# Fitting a nanobody to a Streptomyces SH3 domain-containing protein

How does a binder grip a surface that is part charged and part greasy? The site on this Streptomyces SH3 domain-containing protein includes a loop that runs from lysine and aspartates into phenylalanine, prolines and valine, with leucines and a tryptophan nearby. A binder must cover the nonpolar groups without stranding the polar ones. All structures and binding effects described here come from computer prediction, and none from experiment.

Target sequence: MVTAPVASALPAQCAKDDTFPVPLAKTVTSNVNLRKAPGTGSASLGILTKGTKYTAHCLAYKGGTNWYYGKVTSGANKGTWGWAAWDYFRD

Starting nanobody: QVQLQESGGGTVQPGGSLKLSCSAAPELDVSKANSGWFRQAPGQEREFVAGISAIDGSTYYADSVKGRFTISRDNAMNAVYLQMNSVKAEDTAVYYCAAAIVVRVGGRRRFKFYWGQGTQVTVSS

The two are predicted to dock like this:
């Protein structure tokens, strides 16, 4: 059995209908900012480079696109939670 | 359209046990859906409780319930369950069953989400 780490309560930006019942394993496909809130105007917490592993917990819509909220599970930003544009990920 | 129906909610004493059931309509095959339970207490944000993967049956738990709650799936009954043991006052909430499937439309992946209407669990002190 693989147990996921405890997540805090999801941020208010996560809509009920867009919260994943199973966290989704994702891999970054090109460099993407990890942000404090959805949207390109939100402060960057760091850059996730291609190949970085990430676990997505919910979606939010902002600025014409969807954003994942989740936790970085590999690389320099491992352990950090934040928002990133969903187009920068693959399974 | 109503695709998930919760049952089994009610009042339970602290330290007691309760089993929640989530029955899926036939057009929603739980063997192909990631499924889970969420809860919301009055004045609180909705929180993740437990999930079970369609692909490999891996289970996931919030730290607040780990070791006390168990999620399971019965593909023959098209149902998902939450066994709640050693319940505490802070477990009082409306519990929601949820499911998500990935569909492909013209090669694009899309998520389709389903939610039940919720069942109340009350832990009386």
């Amino acid at each position: 059995m693989v147990t996921a780490p405890v997540a805090s309560a999801l941020p208010a930006q996560c809509a009920k209908d867009d919260t994943f019942p199973v966290p989704l394993a994702k891999t970054v496909t090109s460099n993407v900012n990890l942000r404090k809130a959805p949207g390109t105007g939100s402060a960057s917490l760091g850059i996730l480079t291609k190949g970085t592993k990430y676990t997505a917990h919910c979606l939010a819509y902002k600025g014409g696109t969807n954003w994942y909220y989740g936790k970085v599970t590999s690389g320099a930003n491992k352990g950090t939670w934040g928002w990133a544009a969903w187009d920068y990920f693959r399974d | 359209q109503v695709q998930l129906q919760e049952s089994g909610g009610g009042t339970v004493q602290p330290g007691g046990s309760l089993k929640l059931s989530c029955s899926a309509a036939p057009e929603l095959d739980v063997s192909k859906a990631n499924s889970g339970w969420f809860r919301q207490a009055p004045g609180q944000e909705r929180e993740f409780v437990a999930g079970i993967s369609a692909i490999d049956g891996s289970t996931y738990y919030a730290d607040s319930v780990k070791g006390r709650f168990t999620i399971s799936r019965d593909n023959a009954m098209n149902a998902v369950y939450l066994q709640m043991n050693s319940v505490k006052a802070e477990d009082t909430a409306v519990y929601y069953c949820a499911a998500a499937i990935v569909v492909r439309v013209g090669g694009r992946r899309r998520f389709k989400f389903y939610w039940g209407q919720g069942t109340q669990v009350t832990v009386s002190s």

Numbering is sequential along each chain, with no antibody scheme applied. Initially, the nanobody's framework residues Phe38, Arg46 and Trp115, along with Asn34 in CDR1 and Tyr60 in CDR2, line target loop residues 16 to 23. CDR3 adds Ala100, Arg109, Phe111 and Phe113. Each step makes one or more swaps in the template, the best design so far, and is judged against it.

## Step 1

G51L/I52Y/F113N is predicted to diminish binding sharply. No reliable complex emerges. Asparagine cannot reproduce the ring that CDR3 Phe113 lays against target Asp17, Asp18 and Phe20, while the CDR2 swaps add bulk near target Val22. Either could be responsible, and the starting design remains the template.

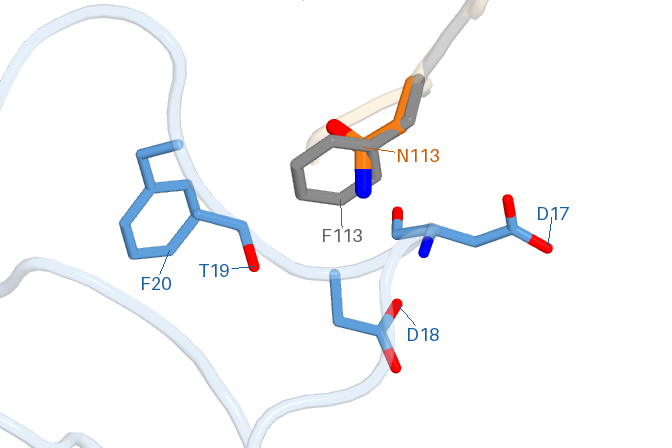
F113N on the earlier pose near target Asp17, Asp18 and Phe20, with the old side chain gray, the new one orange and target residues blue. These views use one predicted model apiece and draw its polar contacts as dashes; the description keeps to bonds found in a majority of the models.

## Step 2

S53D/Y60L/F111K underperforms badly in silico. The model cannot place it with confidence. Nanobody Phe111 lies against target Phe20, Leu24 and Trp86, probably a poor home for lysine's charge. However, the binder also loses the Tyr60 ring beside target Val22 and Pro23, and gains an acid at CDR2 position 53. The template stands.

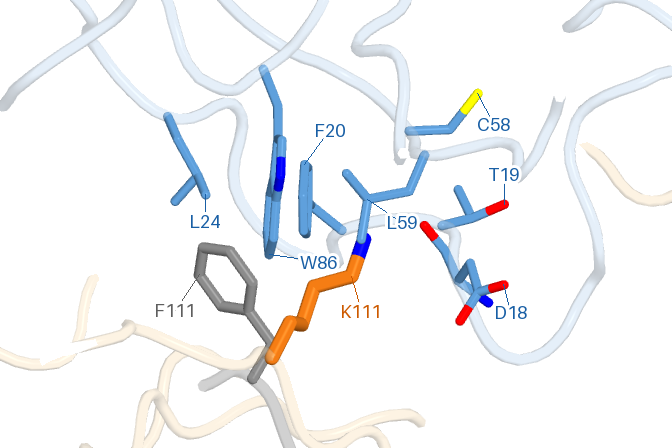
F111K, laid onto the earlier pose, near target Phe20, Leu24 and Trp86.

## Step 3

With S35I/G51T/R109L, predicted binding falls steeply. The docking becomes uncertain. Nanobody Ser35 and Gly51 only graze target Pro21 and Val22, yet may have no room for branched replacements. Leucine at CDR3 position 109 removes a charge close to target Lys26, but cannot keep arginine's salt bridge to target Asp91. The swaps are dropped.

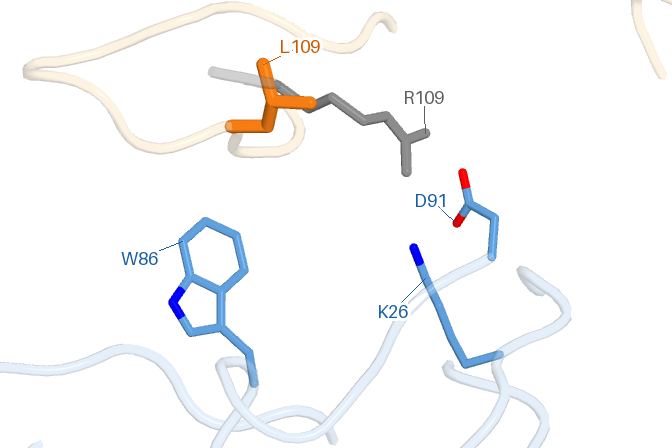
R109L, laid onto the earlier pose, near target Lys26, Trp86 and Asp91.

## Step 4

Y60W/R109S/F113H is expected to diminish binding greatly. It yields no trustworthy arrangement. Three contacting binder residues change together: the ring beside target Pro23 grows, the salt-bridging arginine goes, and the ring against target Phe20 turns smaller and more polar. Their effects cannot be separated, and the template is kept.

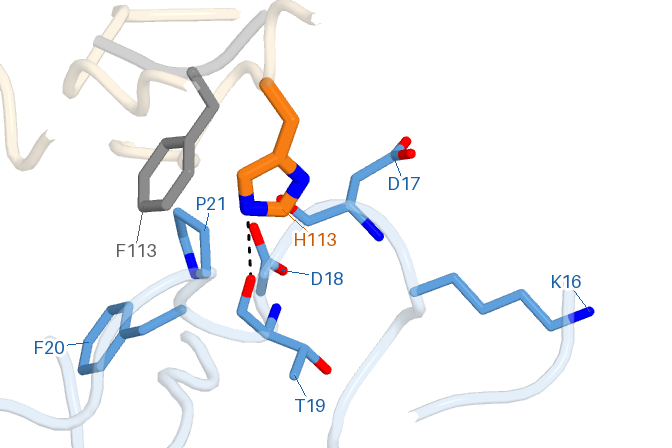
F113H near target Asp17, Asp18, Thr19 and Phe20.

## Step 5

N34D outperforms the template in silico. In CDR1, asparagine touches target Val22, whereas the similarly shaped aspartate also reaches Pro21. Elsewhere, nanobody Phe38 meets target Leu10, and target Ser8 gains a contact with nanobody Ala62 and a backbone hydrogen bond with nanobody Phe48. The binder's Arg109 loses its bridge to target Asp91.

The new charge has no evident partner, so the benefit may come from a subtle reseating. This variant becomes the template.

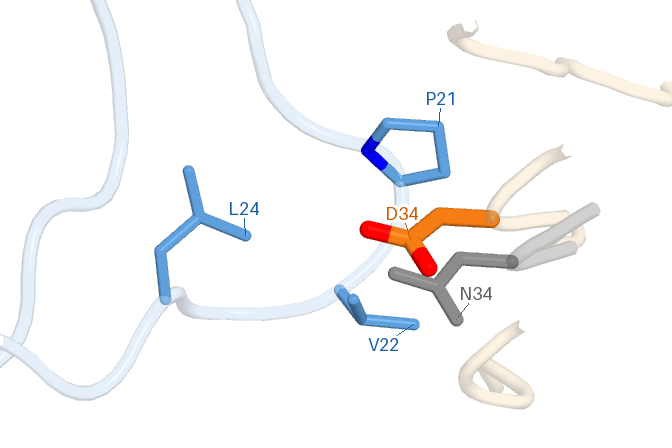
N34D beside target Pro21, Val22 and Leu24.

## Step 6

S35R/G36F/F113T is predicted to diminish binding severely. No credible complex forms. Two tiny CDR1 residues near target Pro21 become large, which may cause crowding, and threonine offers far less surface than nanobody Phe113 to target Asp17 through Phe20. None of this is retained.

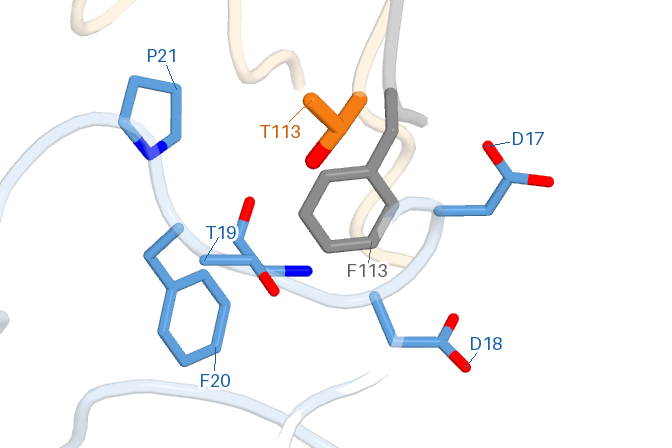
F113T, laid onto the earlier pose, near target Asp17 through Pro21.

## Step 7

S35T/I101E/R104T leaves predicted binding essentially unchanged. Threonine at binder position 35 brushes target Pro21 and Val22 just as serine does. CDR3 positions 101 and 104 make no lasting contact before or after, which may explain why changing their charges matters so little. The template stays as it is.

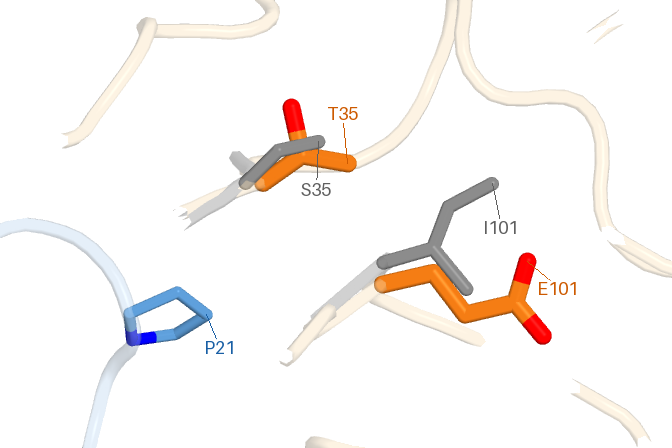
S35T and I101E, shown with target Pro21.

## Step 8

D34N/R109P/F111N underperforms by a wide margin in silico. Its placement is unreliable. The first swap undoes step 5, proline constrains the CDR3 backbone, and a small amide replaces the ring against target Phe20, Leu24, Leu59 and Trp86. Since the starting design docks with Asn34, the CDR3 swaps are the likelier culprits. All are discarded.

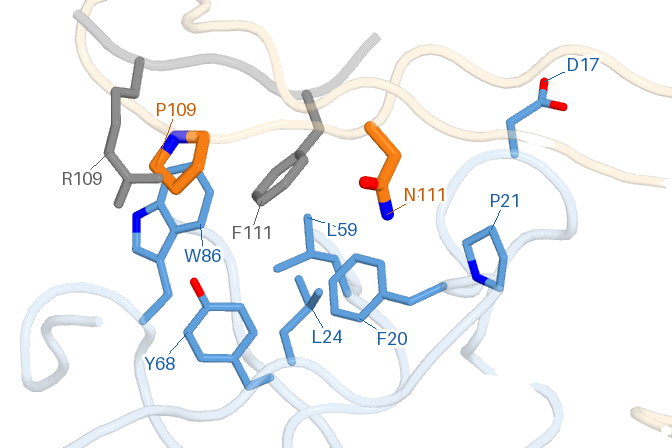
F111N and R109P near target Phe20, Leu24, Leu59 and Trp86.

## Step 9

For S35G/G51S/F113Y, the model predicts much weaker binding. It settles on no dependable pose, although each swap looks modest. Near target Pro21 and Val22, the binder loses one serine side chain and gains another, while its ring beside target Phe20 acquires a hydroxyl. The cause is unresolved, and the template holds.

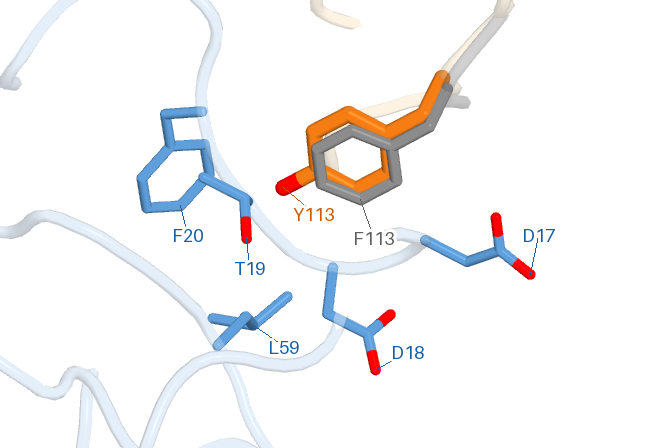
F113Y, laid onto the earlier pose, near target Asp17, Asp18, Phe20 and Leu59.

## Step 10

S35N/S53A/A100S is predicted to boost binding. In the nanobody, Asn35 still skims target Pro21 and Val22, Ala53 still skims Val22, and CDR3 Ser100 rests against Pro21 as alanine does. The side chains remain compact, but these unchanged contacts do not explain the gain. All three swaps enter the template.

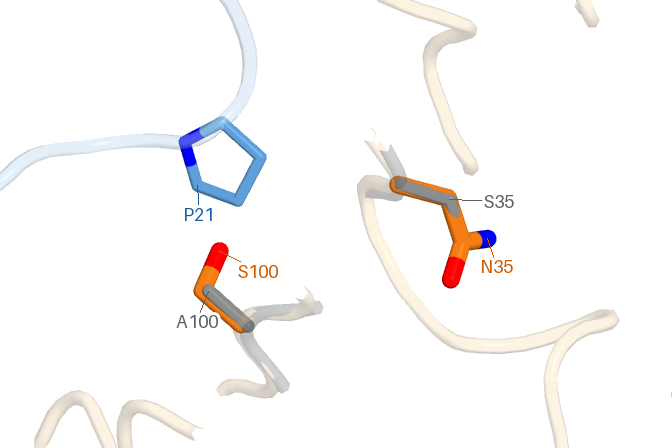
S35N and A100S beside target Pro21.

## Step 11

F113L underperforms in silico. Nanobody Phe113 spans target Asp17 through Phe20 and, in this template, Leu59. Leucine keeps Asp17 and Thr19 and picks up Pro21, but lets go of the rest. The binder shifts, and its Phe111 parts from target Phe20, Leu24 and Leu59.

New framework contacts, including one with target Pro23, do not compensate. This lone swap suggests that the phenyl ring seats its CDR3 neighbor too, in a way that hydrophobicity alone cannot. Phe113 stays.

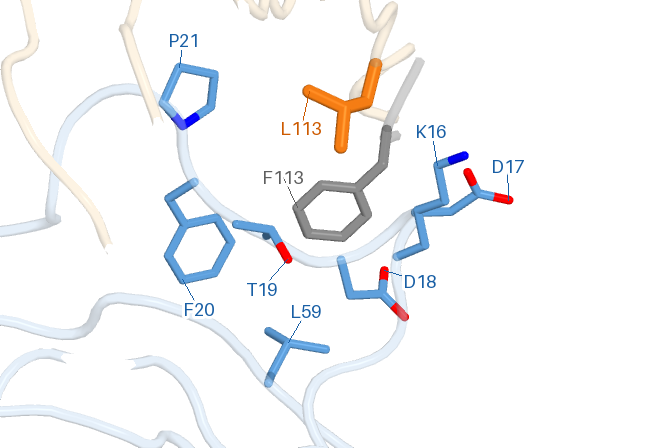
F113L among target Asp17 through Pro21 and Leu59.

## Step 12

D34L is predicted to diminish binding drastically. Leucine keeps aspartate's contacts with target Pro21 and Val22 and adds Leu24, but nanobody Tyr60 loses target Pro23. The larger, greasier side chain may disturb the fit along this loop, so an added nonpolar contact is no guarantee of improvement. The template keeps Asp34.

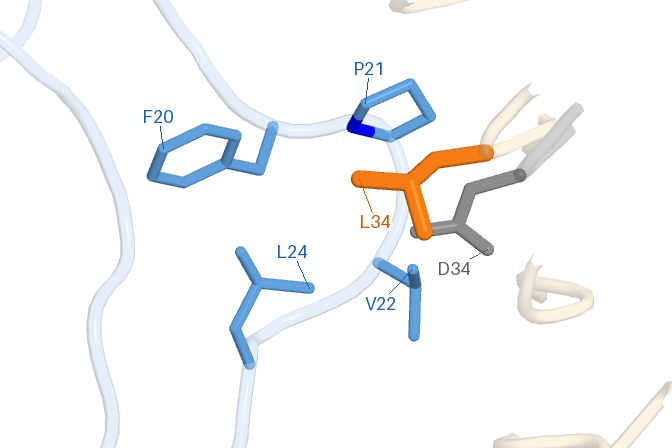
D34L near target Pro21, Val22 and Leu24.

## Step 13

G51A/S100M/F113Y heavily underperforms the template in silico. Binder Ala51 makes firmer contact with target Val22 than glycine does, and Met100 stays against target Pro21. Tyrosine at 113, though, loses target Asp18 and Leu59, and nanobody Phe111 loses target Trp86. The combined bulk may pry CDR3 out of place. The variant is set aside.

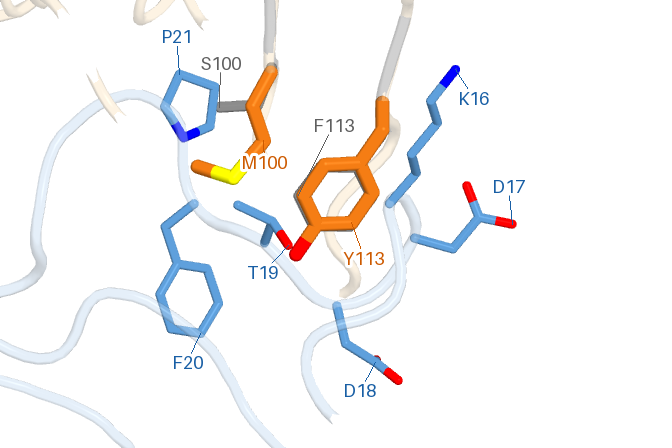
F113Y and S100M near target Asp17 through Pro21, with the old binder laid onto the new pose.

## Step 14

G51K/F111I/F113Y is expected to diminish binding markedly. No convincing docking results. Both CDR3 phenylalanines, which share target Phe20 and Leu59, are altered, and a long, charged lysine replaces the binder's glycine near target Pro21 and Val22. Any of these could spoil the fit, and the template is unchanged.

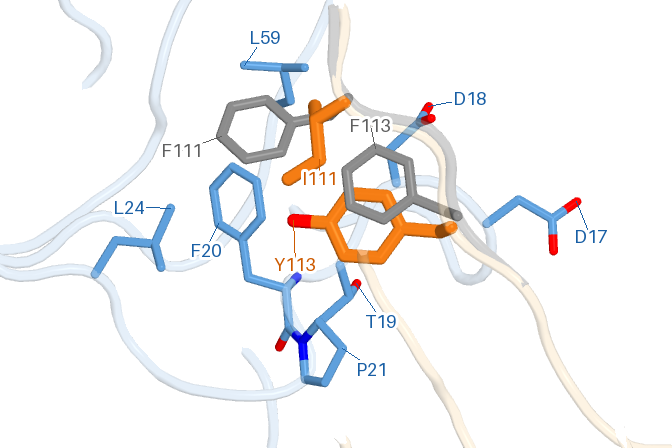
F113Y and F111I, laid onto the earlier pose, near target Phe20, Leu24 and Leu59.

## Step 15

V102L/R104T/F111W outperforms the template in silico. Tryptophan at CDR3 position 111 preserves phenylalanine's contacts with target Phe20, Leu24, Leu59 and Trp86, and adds a hydrogen bond to target Tyr68. Its indole suits a nonpolar patch with a polar partner alongside.

Nanobody Leu102 reaches target Trp86, which the shorter valine does not, while position 104 remains out of steady contact. The binder's Arg109 also gains a salt bridge to target Asp87, and its Trp115 a contact with target Asp17. Trp111 and Leu102 are plausible contributors, though neither is tested alone. All three swaps are carried forward.

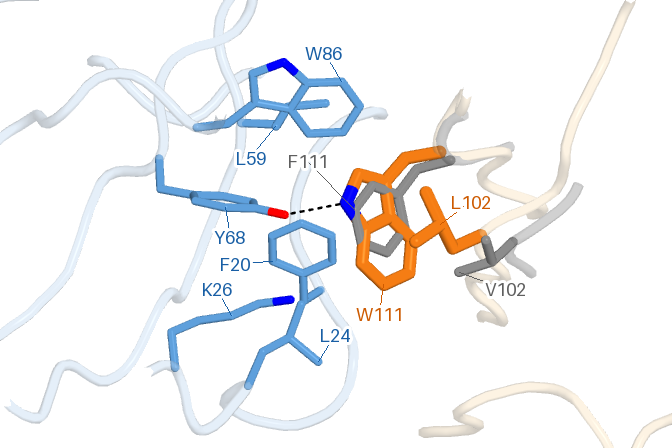
F111W and V102L among target Phe20, Leu24, Leu59, Tyr68 and Trp86.

## Step 16

With G36V/A53I/A99I comes a large predicted loss of binding. The nanobody docks differently. Its three small residues only brush target Pro21 or Val22 in the template; now Val36 meets target Val22, Ile53 moves to target Ala25 and Asp91, and Ile99 has no stable contact. The original arrangement probably lacks room for this much branching. The swaps are rejected.

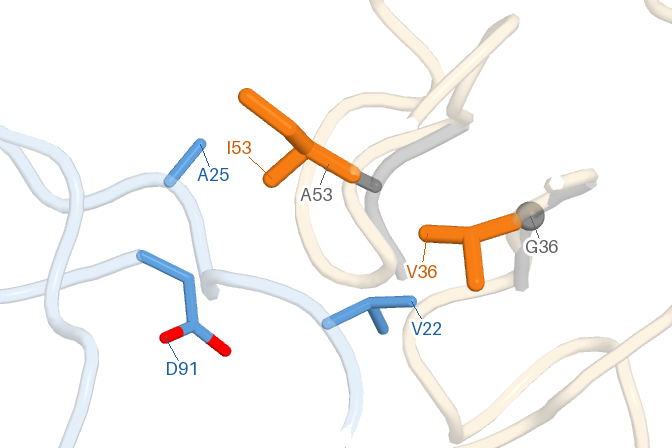
A53I and G36V near target Val22, Ala25 and Asp91, with the old binder laid onto the new pose.

## Step 17

R110Q performs on a par with the template in silico. Arginine and glutamine at this CDR3 position both merely graze target Trp86, so the charge appears to contribute little. The template retains Arg110.

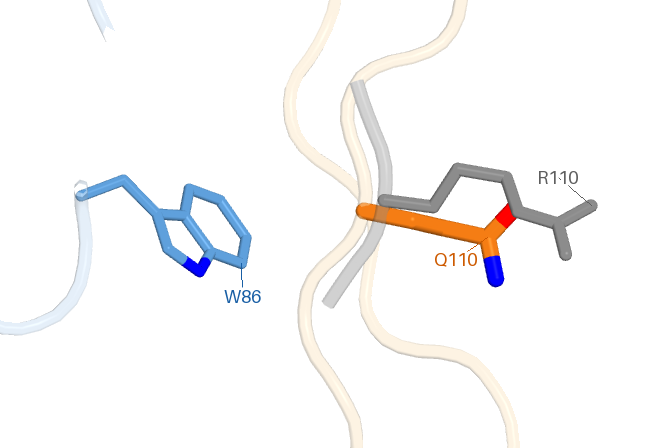
R110Q beside target Trp86.

## Step 18

A53S/S100A/W111L is predicted to diminish binding strongly. Binder positions 53 and 100 revert to their starting residues with the same contacts, but Leu111 holds none of tryptophan's partners. Nanobody Arg109 loses its bridge to target Asp87, and nanobody Phe113 loses target Asp18 and Leu59. Fresh contacts with target Cys14, Pro21 and Pro23 do not make up for this. The missing indole is the likeliest cause, although the reversions may add to it. The template stands.

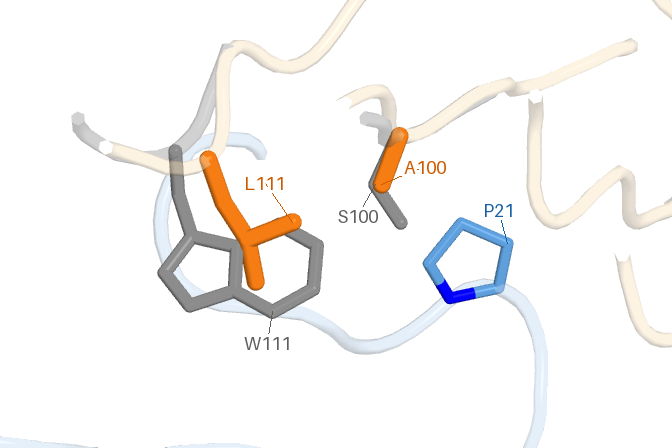
W111L and S100A, shown with target Pro21, with the old binder laid onto the new pose.

## Step 19

D34V/Y60V/F113Y underperforms severely in silico. The model finds no secure placement. Valines replace the binder's aspartate beside target Val22 and its tyrosine against Val22 and Pro23, while the ring at 113 gains a hydroxyl. Tyrosine at 113 appears only alongside other swaps, so its own effect remains uncertain. These swaps are not kept.

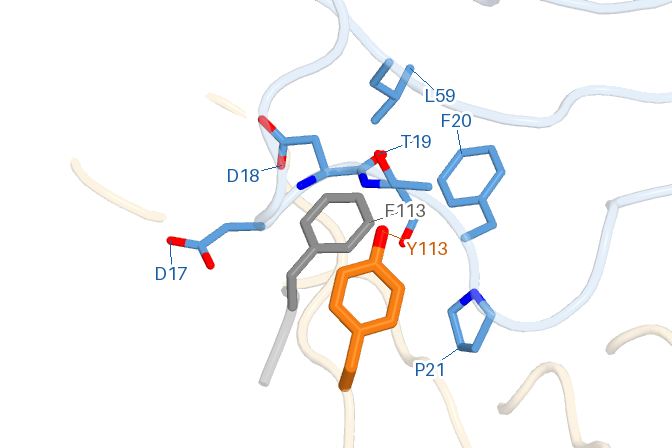
F113Y near target Asp17 through Pro21 and Leu59.

## The resulting design

The overall best is the template from step 15, carrying N34D/S35N/S53A/A100S/V102L/R104T/F111W. It far outperforms the starting nanobody in silico, and its interface is modelled with confidence.

Final sequence: QVQLQESGGGTVQPGGSLKLSCSAAPELDVSKADNGWFRQAPGQEREFVAGIAAIDGSTYYADSVKGRFTISRDNAMNAVYLQMNSVKAEDTAVYYCAASILVTVGGRRRWKFYWGQGTQVTVSS

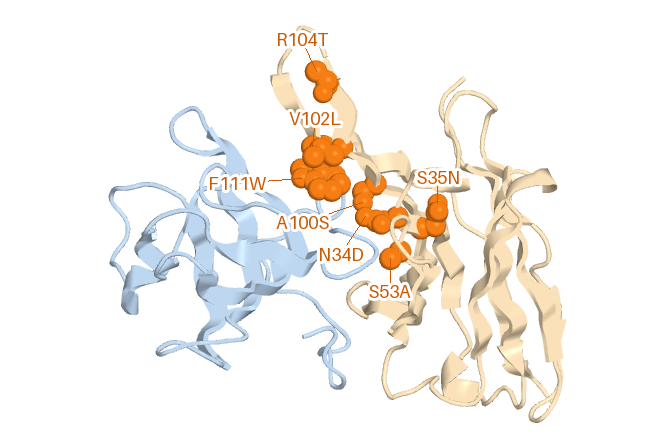
The whole final complex, with the target pale blue, the binder pale orange and side chains that differ from the start as orange spheres.

## What this target wants from a binder

The predictions favor two aromatic anchors in CDR3. Tryptophan at 111 covers target Phe20, Leu24, Leu59 and Trp86 and hydrogen-bonds to Tyr68, while phenylalanine at 113 lies along target Asp17 through Phe20 and reaches Leu59. Beside them, binder Leu102 and Arg109 flank target Trp86, with the arginine pairing with target Asp87.

Along target Pro21 to Pro23, the favored binder has aspartate at 34, a small residue at 100 and tyrosine at 60. Its framework completes the grip: Phe38 meets target Thr19 and Pro21, Trp115 meets target Lys16 and Asp17, and Arg46 and Glu47 hydrogen-bond to the target's Lys16 backbone and Ser8, respectively. Binder positions 101, 104 and 110 appear tolerant.

The predictions argue against giving up either aromatic anchor or placing leucine at 34. On the weaker evidence of combined swaps, they also disfavor enlarging the small binder residues at 36, 51, 53 and 99, where a light touch on the target need not mean room to spare.